User: The target is ribosome hibernation promoting factor from Gammaproteobacteria.

Target sequence: MNINISGQNIEVTDALRELTMTKFEKITRHFDHITNVHVIFNAKKMEHTVEATLHVPGEEIFAKATEDDMYKALDEMINKLDRQVRKYKSKVTDHHRGEASHFGEASE

Starting binder: SYRRRMAIKLVKDALYLMGNGILDTPEGALMLLEHIAKKFGLDLDEEIRTIREIAAGPEFTPEDRKKIIQIFKDILKDLQ

Structure prediction before any mutation:
């Protein structure tokens, strides 16, 4: 998975990159079919925006958050993105199969 | 050494982000300091505890902000 990070009106420091990578672990811990991620930080006065586009099989998933602190914006954006990824996972699972059978994890 | 220079770089970046209003909450400062401590194996338990107490408080005062900035400055001094 490639994460591309850019900034508008902000230098994307190594500290900000490290935070971003760490926050994305919330998603990558449970979903690994992401080919590319594009993250954009935009700093304006007292409004900080983070947006991300995830490239997944068959579509792009987008989330955006604006807060008065860039960490708060990043955290909120990640939470929104995680919810969208979970919806995508559920949609793909239902589409591919119908009811997953629960075989015989019977007794162990 | 390379690892020491990287730790210095991340602490300087933190001070830059706080000075420009980009990272301007105790929660943000806490997350970044915990990350730095873990990545570089630094014993910053007291510093982290202090910031955690500020984050749990009723309001974020200018004195609290100065204290957090001073914590990062002291860490930088120790690394240099």

Reply: All structures and effects here are computed by structure prediction rather than measured.

User: How does a candidate fare with tyrosine in place of Asp13, glutamine in place of Leu17 and histidine in place of Thr25?

Reply: It scores far below the starting binder, with no reliable placement on the target. Originally, Asp13 hydrogen-bonds to the backbone of target Asp14 and Ala15, Leu17 touches that alanine, and Thr25 holds target Asp69. No single mutation can be blamed.

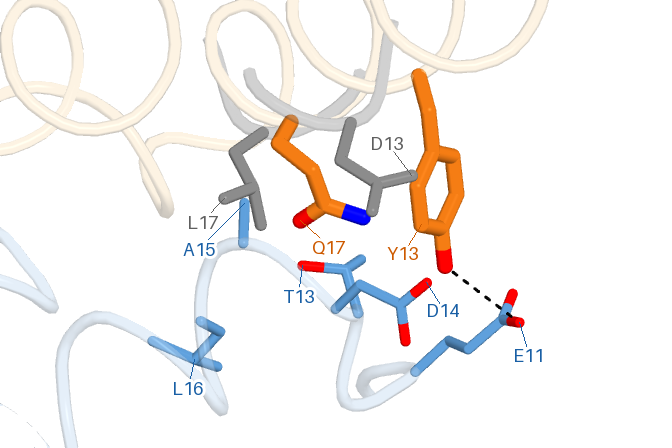
Tyr13 and Gln17 near target Thr13, Asp14 and Ala15, with old side chains gray, new ones orange and target residues blue. Throughout, dashed lines are the polar contacts of just the one model drawn; the text counts only contacts that most of the models share.

User: What about tyrosine in place of Gly28, in the binder's second helix?

Reply: The predicted effect is strongly negative. Gly28 just grazes target Tyr71, and with tyrosine the model finds no convincing complex. There is probably no room for a ring.

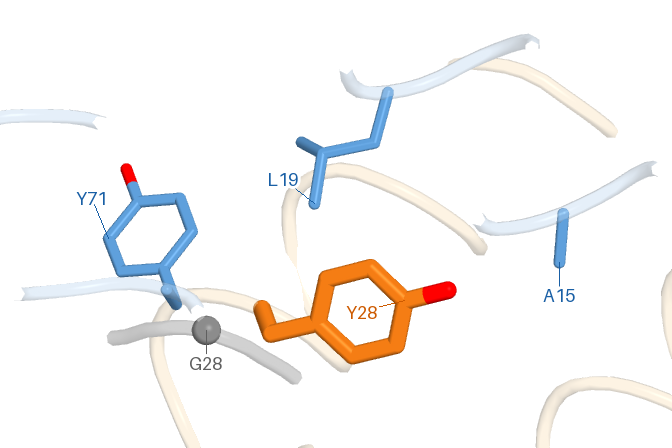
Tyrosine in place of Gly28, with target Ala15, Leu19 and Tyr71.

User: And threonine in place of Leu17, in the first helix?

Reply: That is predicted to boost binding greatly, making this the best design so far. Leucine lay against target Ala15, whereas threonine only brushes target Thr13 and Tyr71. Binder Glu27 shifts from target Tyr71 to Lys72, while binder Met31 and Leu32 gain target Asp75 and Tyr71, respectively. Binder His35 loses a hydrogen bond, but the smaller residue may let the second helix settle better.

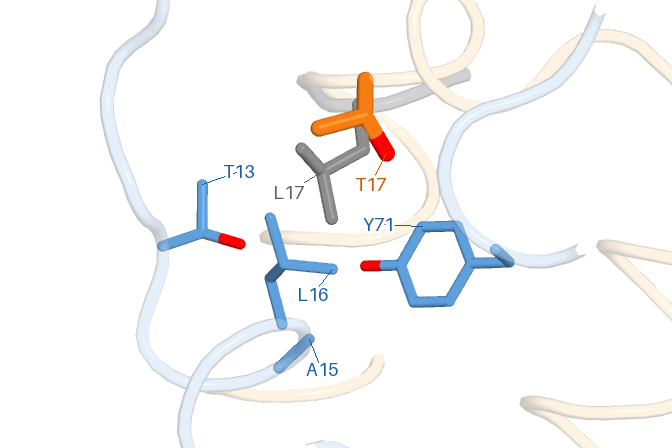
Threonine in place of Leu17, with target Thr13, Ala15 and Tyr71.

User: Keeping Thr17, what does phenylalanine in place of His35 do?

Reply: This candidate scores above the best design so far and replaces it. Histidine rested on target Leu19 and Thr22, and phenylalanine also reaches Glu18. A larger, nonpolar ring plausibly covers this face of the target helix better.

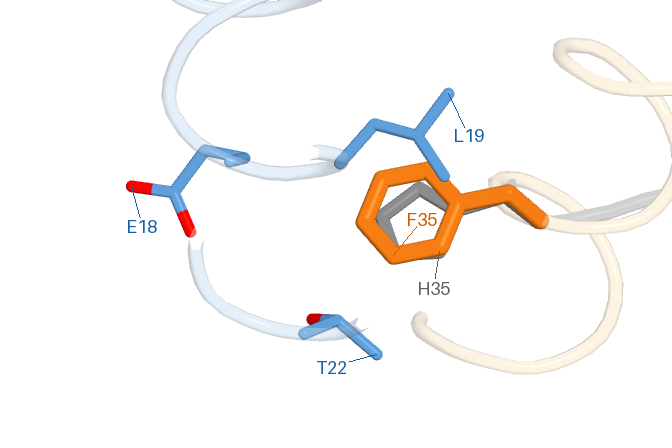
Phenylalanine in place of His35, with target Glu18, Leu19 and Thr22.

User: Next, phenylalanine in place of Leu10, arginine in place of Tyr16 and threonine in place of Leu23?

Reply: The binder is much less likely to bind, by the model. Phe10 keeps leucine's partners, and Arg16 forms a salt bridge with target Glu11, where tyrosine made a hydrogen bond. But Thr23 scarcely reaches target Tyr71, which leucine leaned on, and binder Asp13 loses its bonds to the target backbone. Either loss could matter.

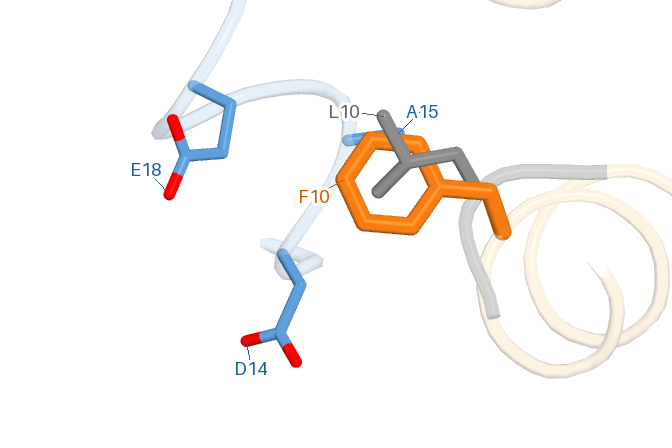
Phenylalanine in place of Leu10, with target Asp14, Ala15 and Glu18.

User: How about proline in place of Asp24, in the binder's loop?

Reply: It is predicted to be strongly deleterious. The backbone hydrogen bond from position 24 to target Asp69 disappears, as do those from binder Gly21 to target His48 and binder Ile22 to target Met70. Proline has no amide hydrogen to donate, and here it seems to unsettle the loop.

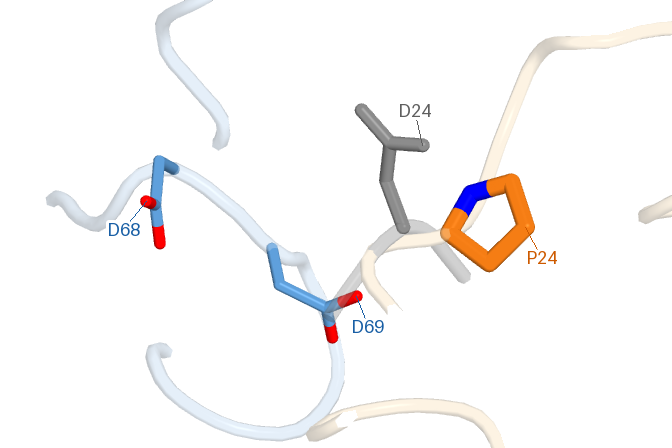
Proline in place of Asp24, with target Asp68 and Asp69.

User: Suppose proline in place of Asp24 comes with aspartate in place of Thr17 and arginine in place of Lys67?

Reply: The predicted effect is positive, and all three carry forward in the best design so far. Asp17 hydrogen-bonds to target Thr13 and Tyr71, whose hydroxyls suit a carboxylate, where threonine made only glancing contact. Pro24 now nestles against target Asp69, and position 67 has no lasting target contact before or after. Asp17 is a plausible contributor, though this candidate does not isolate it. Proline's effect apparently depends on its context.

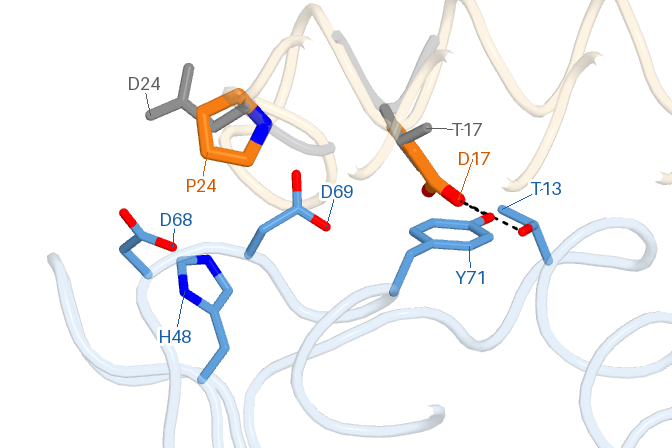
Asp17 and Pro24, with target Thr13, Asp68, Asp69 and Tyr71.

User: What happens with glutamine in place of Gly21?

Reply: It is predicted to be neutral and is not kept. This loop residue bonds to target His48 through its backbone, which glutamine does as well.

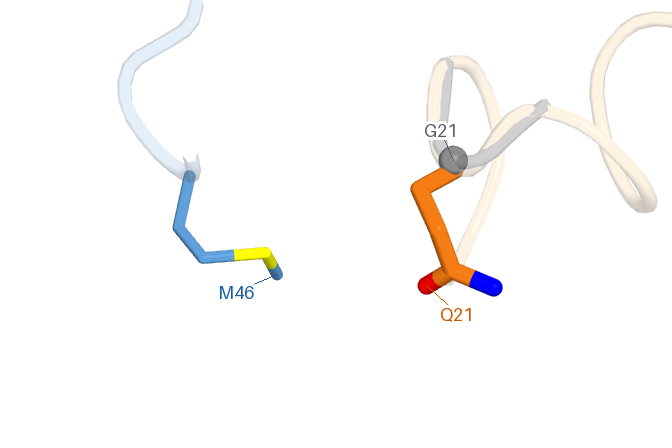
Glutamine in place of Gly21, with target Met46.

User: And tryptophan in place of Leu23?

Reply: That is predicted to diminish binding sharply. Leucine sat on target Tyr71, but tryptophan merely skims target Asp68 and Asp69. Binder Asp17 also stops packing on Tyr71, and the second helix loses contact with target Ala15 and Leu19. The large ring probably fits poorly.

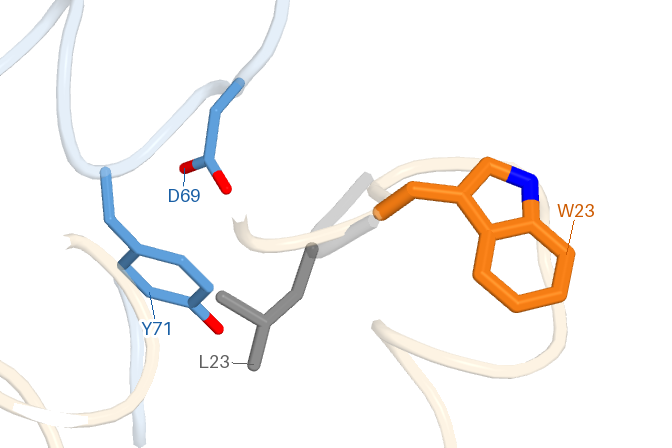
Tryptophan in place of Leu23, with target Asp69 and Tyr71.

User: What of isoleucine in place of Leu10, glutamate in place of Asp13 and phenylalanine in place of Leu32?

Reply: This candidate scores below the best design so far. Glu13 preserves the bonds to the target backbone, but Ile10 loses target Asp14, Phe32 loses target Ala15, and binder Tyr16 lets go of target Glu11 and Thr13. The modest changes in shape may together loosen the fit.

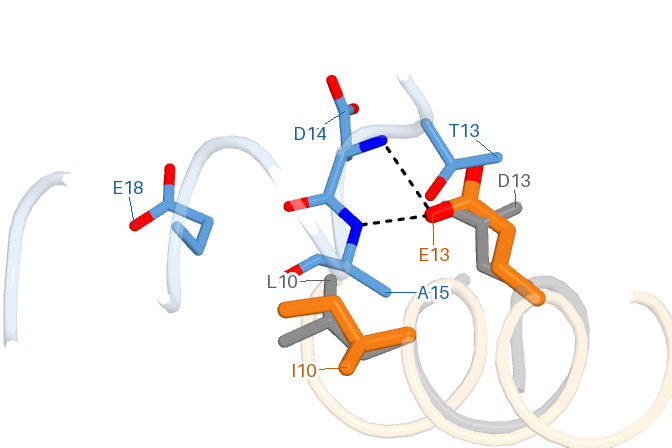
Glu13 and Ile10, with target Thr13, Asp14, Ala15 and Glu18.

User: And glutamate in place of Asp13, with arginine in place of both Ala14 and Glu27?

Reply: The predicted effect is very negative, and no dependable complex emerges. Binder Ala14 sat just within reach of target Ala15, so arginine may crowd it, while Arg27 could repel target Lys72, glutamate's former partner. Both explanations are guesses.

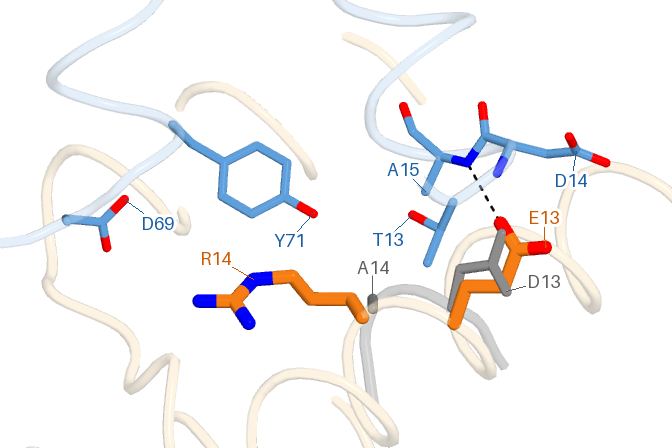
Glu13 and Arg14, with target Thr13, Asp14, Ala15 and Tyr71.

User: What does methionine in place of Asp13 do alone?

Reply: It makes the binder far less likely to bind, by the model. Methionine still touches target Thr13 and Ala15 and removes the like-charge pairing with target Asp14. However, the hydrogen bonds to the backbone of Asp14 and Ala15 vanish, and binder Met31 loses much of its packing. Aspartate probably caps the exposed amides at the start of the target helix, which seems to outweigh the repulsion.

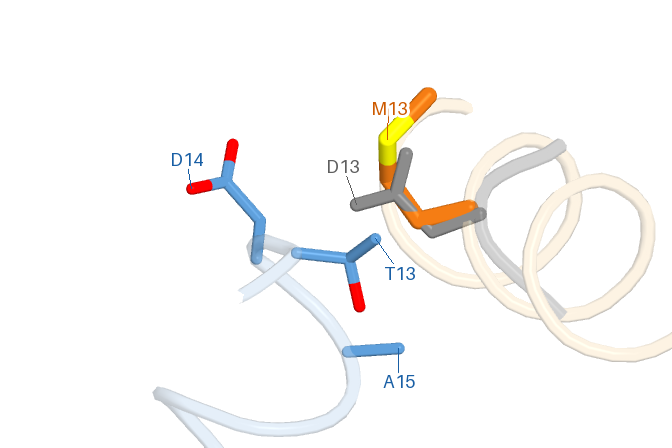
Methionine in place of Asp13, with target Thr13, Asp14 and Ala15.

User: How about glutamate in place of Gly21, isoleucine in place of Met31 and serine in place of Lys39?

Reply: The candidate scores about level with the best design so far, which stays. Glu21 retains the backbone bond to target His48. Ile31 keeps target Asp75 and gains Lys72, but gives up Leu19, Lys23 and Tyr71. Ser39 drops the salt bridge to target Glu18. Those lost contacts look dispensable, unless the mutations offset each other.

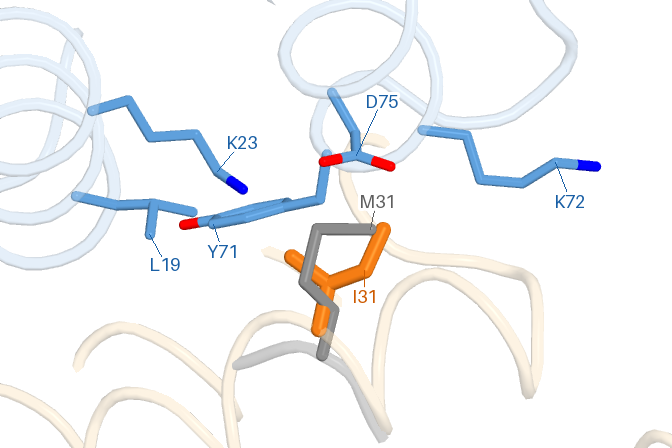
Isoleucine in place of Met31, with target Leu19, Lys23, Tyr71, Lys72 and Asp75.

User: And leucine in place of Pro24?

Reply: The predicted effect is negligible, so proline remains. Leucine restores the backbone hydrogen bond to target Asp69, while binder Thr25 loses touch with target Asp68. Proline itself therefore looks unnecessary for the earlier gain.

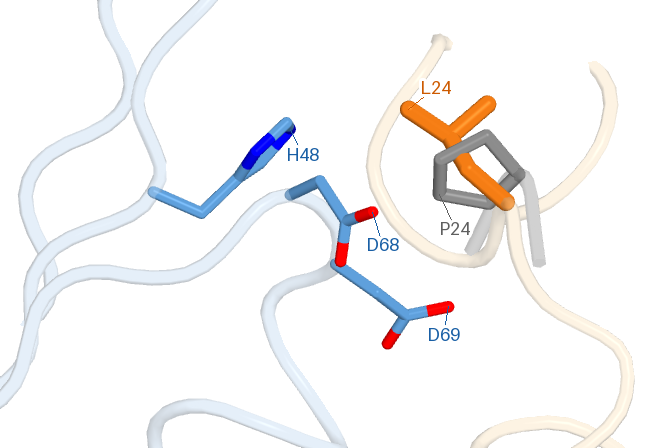
Leucine in place of Pro24, with target His48, Asp68 and Asp69.

User: What about asparagine in place of Lys9, glutamate in place of Asp17 and alanine in place of Gly21?

Reply: Together they are predicted to be deleterious. Glu17 and Ala21 keep their predecessors' hydrogen bonds, but Asn9 gives up the salt bridge to target Asp14, and binder Leu10, Tyr16 and Met31 each shed some packing. The missing positive charge is a reasonable suspect, though the longer Glu17 could also shift the fit.

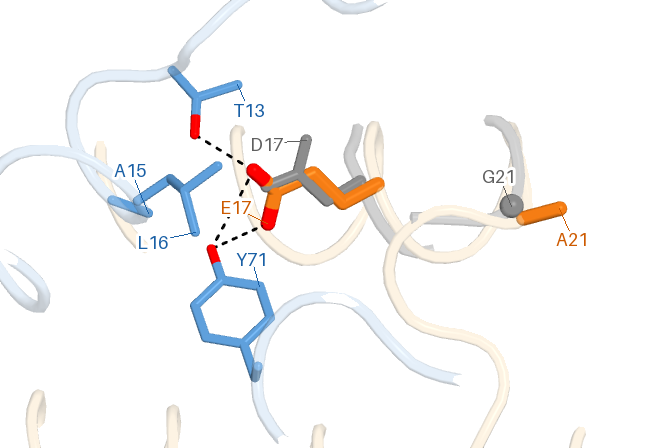
Glu17 and Ala21, with target Thr13, Ala15 and Tyr71.

User: And proline in place of Asp17?

Reply: It scores far below the best design so far, and the model cannot dock it with confidence. Proline cannot reproduce aspartate's hydrogen bonds to target Thr13 and Tyr71, and it may distort the first helix.

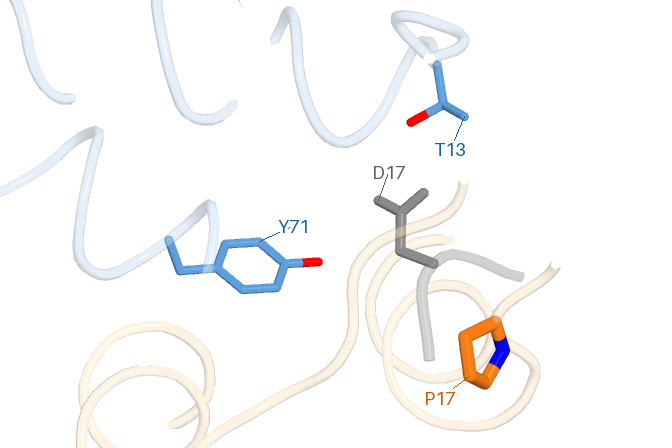
Proline in place of Asp17, with target Thr13 and Tyr71.

User: Which design is best overall, and what does this target want?

Reply: The best carries Asp17, Pro24, Phe35 and Arg67. It scores far above the start, with a confidently predicted interface.

Final binder: SYRRRMAIKLVKDALYDMGNGILPTPEGALMLLEFIAKKFGLDLDEEIRTIREIAAGPEFTPEDRKRIIQIFKDILKDLQ

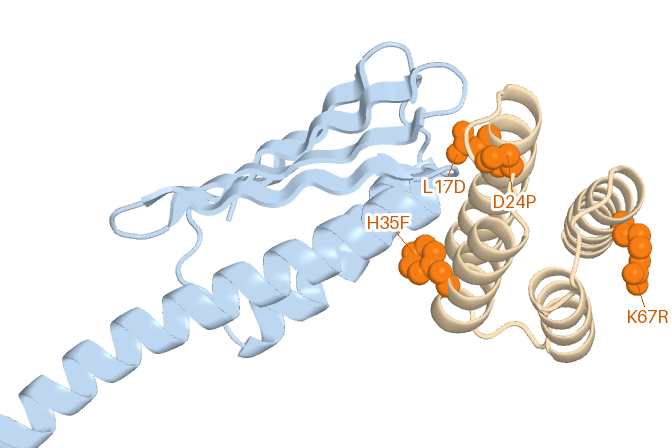
The final complex, with the target pale blue, the binder pale orange and side chains that differ from the start as orange spheres.

On the binder's first helix, the predictions favor aspartate at 13 to meet the backbone of target Asp14 and Ala15, and a small polar residue at 17 facing target Thr13 and Tyr71. With less certainty, they favor keeping Lys9, Leu10 and Tyr16.

In the loop, they favor backbone bonds from positions 21, 22 and 25 to target His48, Met70 and Asp69, respectively, with leucine at 23 against target Tyr71. Position 21 tolerates larger side chains, and 24 accepts proline or leucine alongside Asp17.

On the second helix, they favor glycine at 28 and nonpolar residues at 31, 32 and 35, notably phenylalanine at 35 over target Glu18, Leu19 and Thr22. They disfavor bulky rings at 23 or 28, proline at 17, and a side chain at 13 that cannot bond to the target backbone.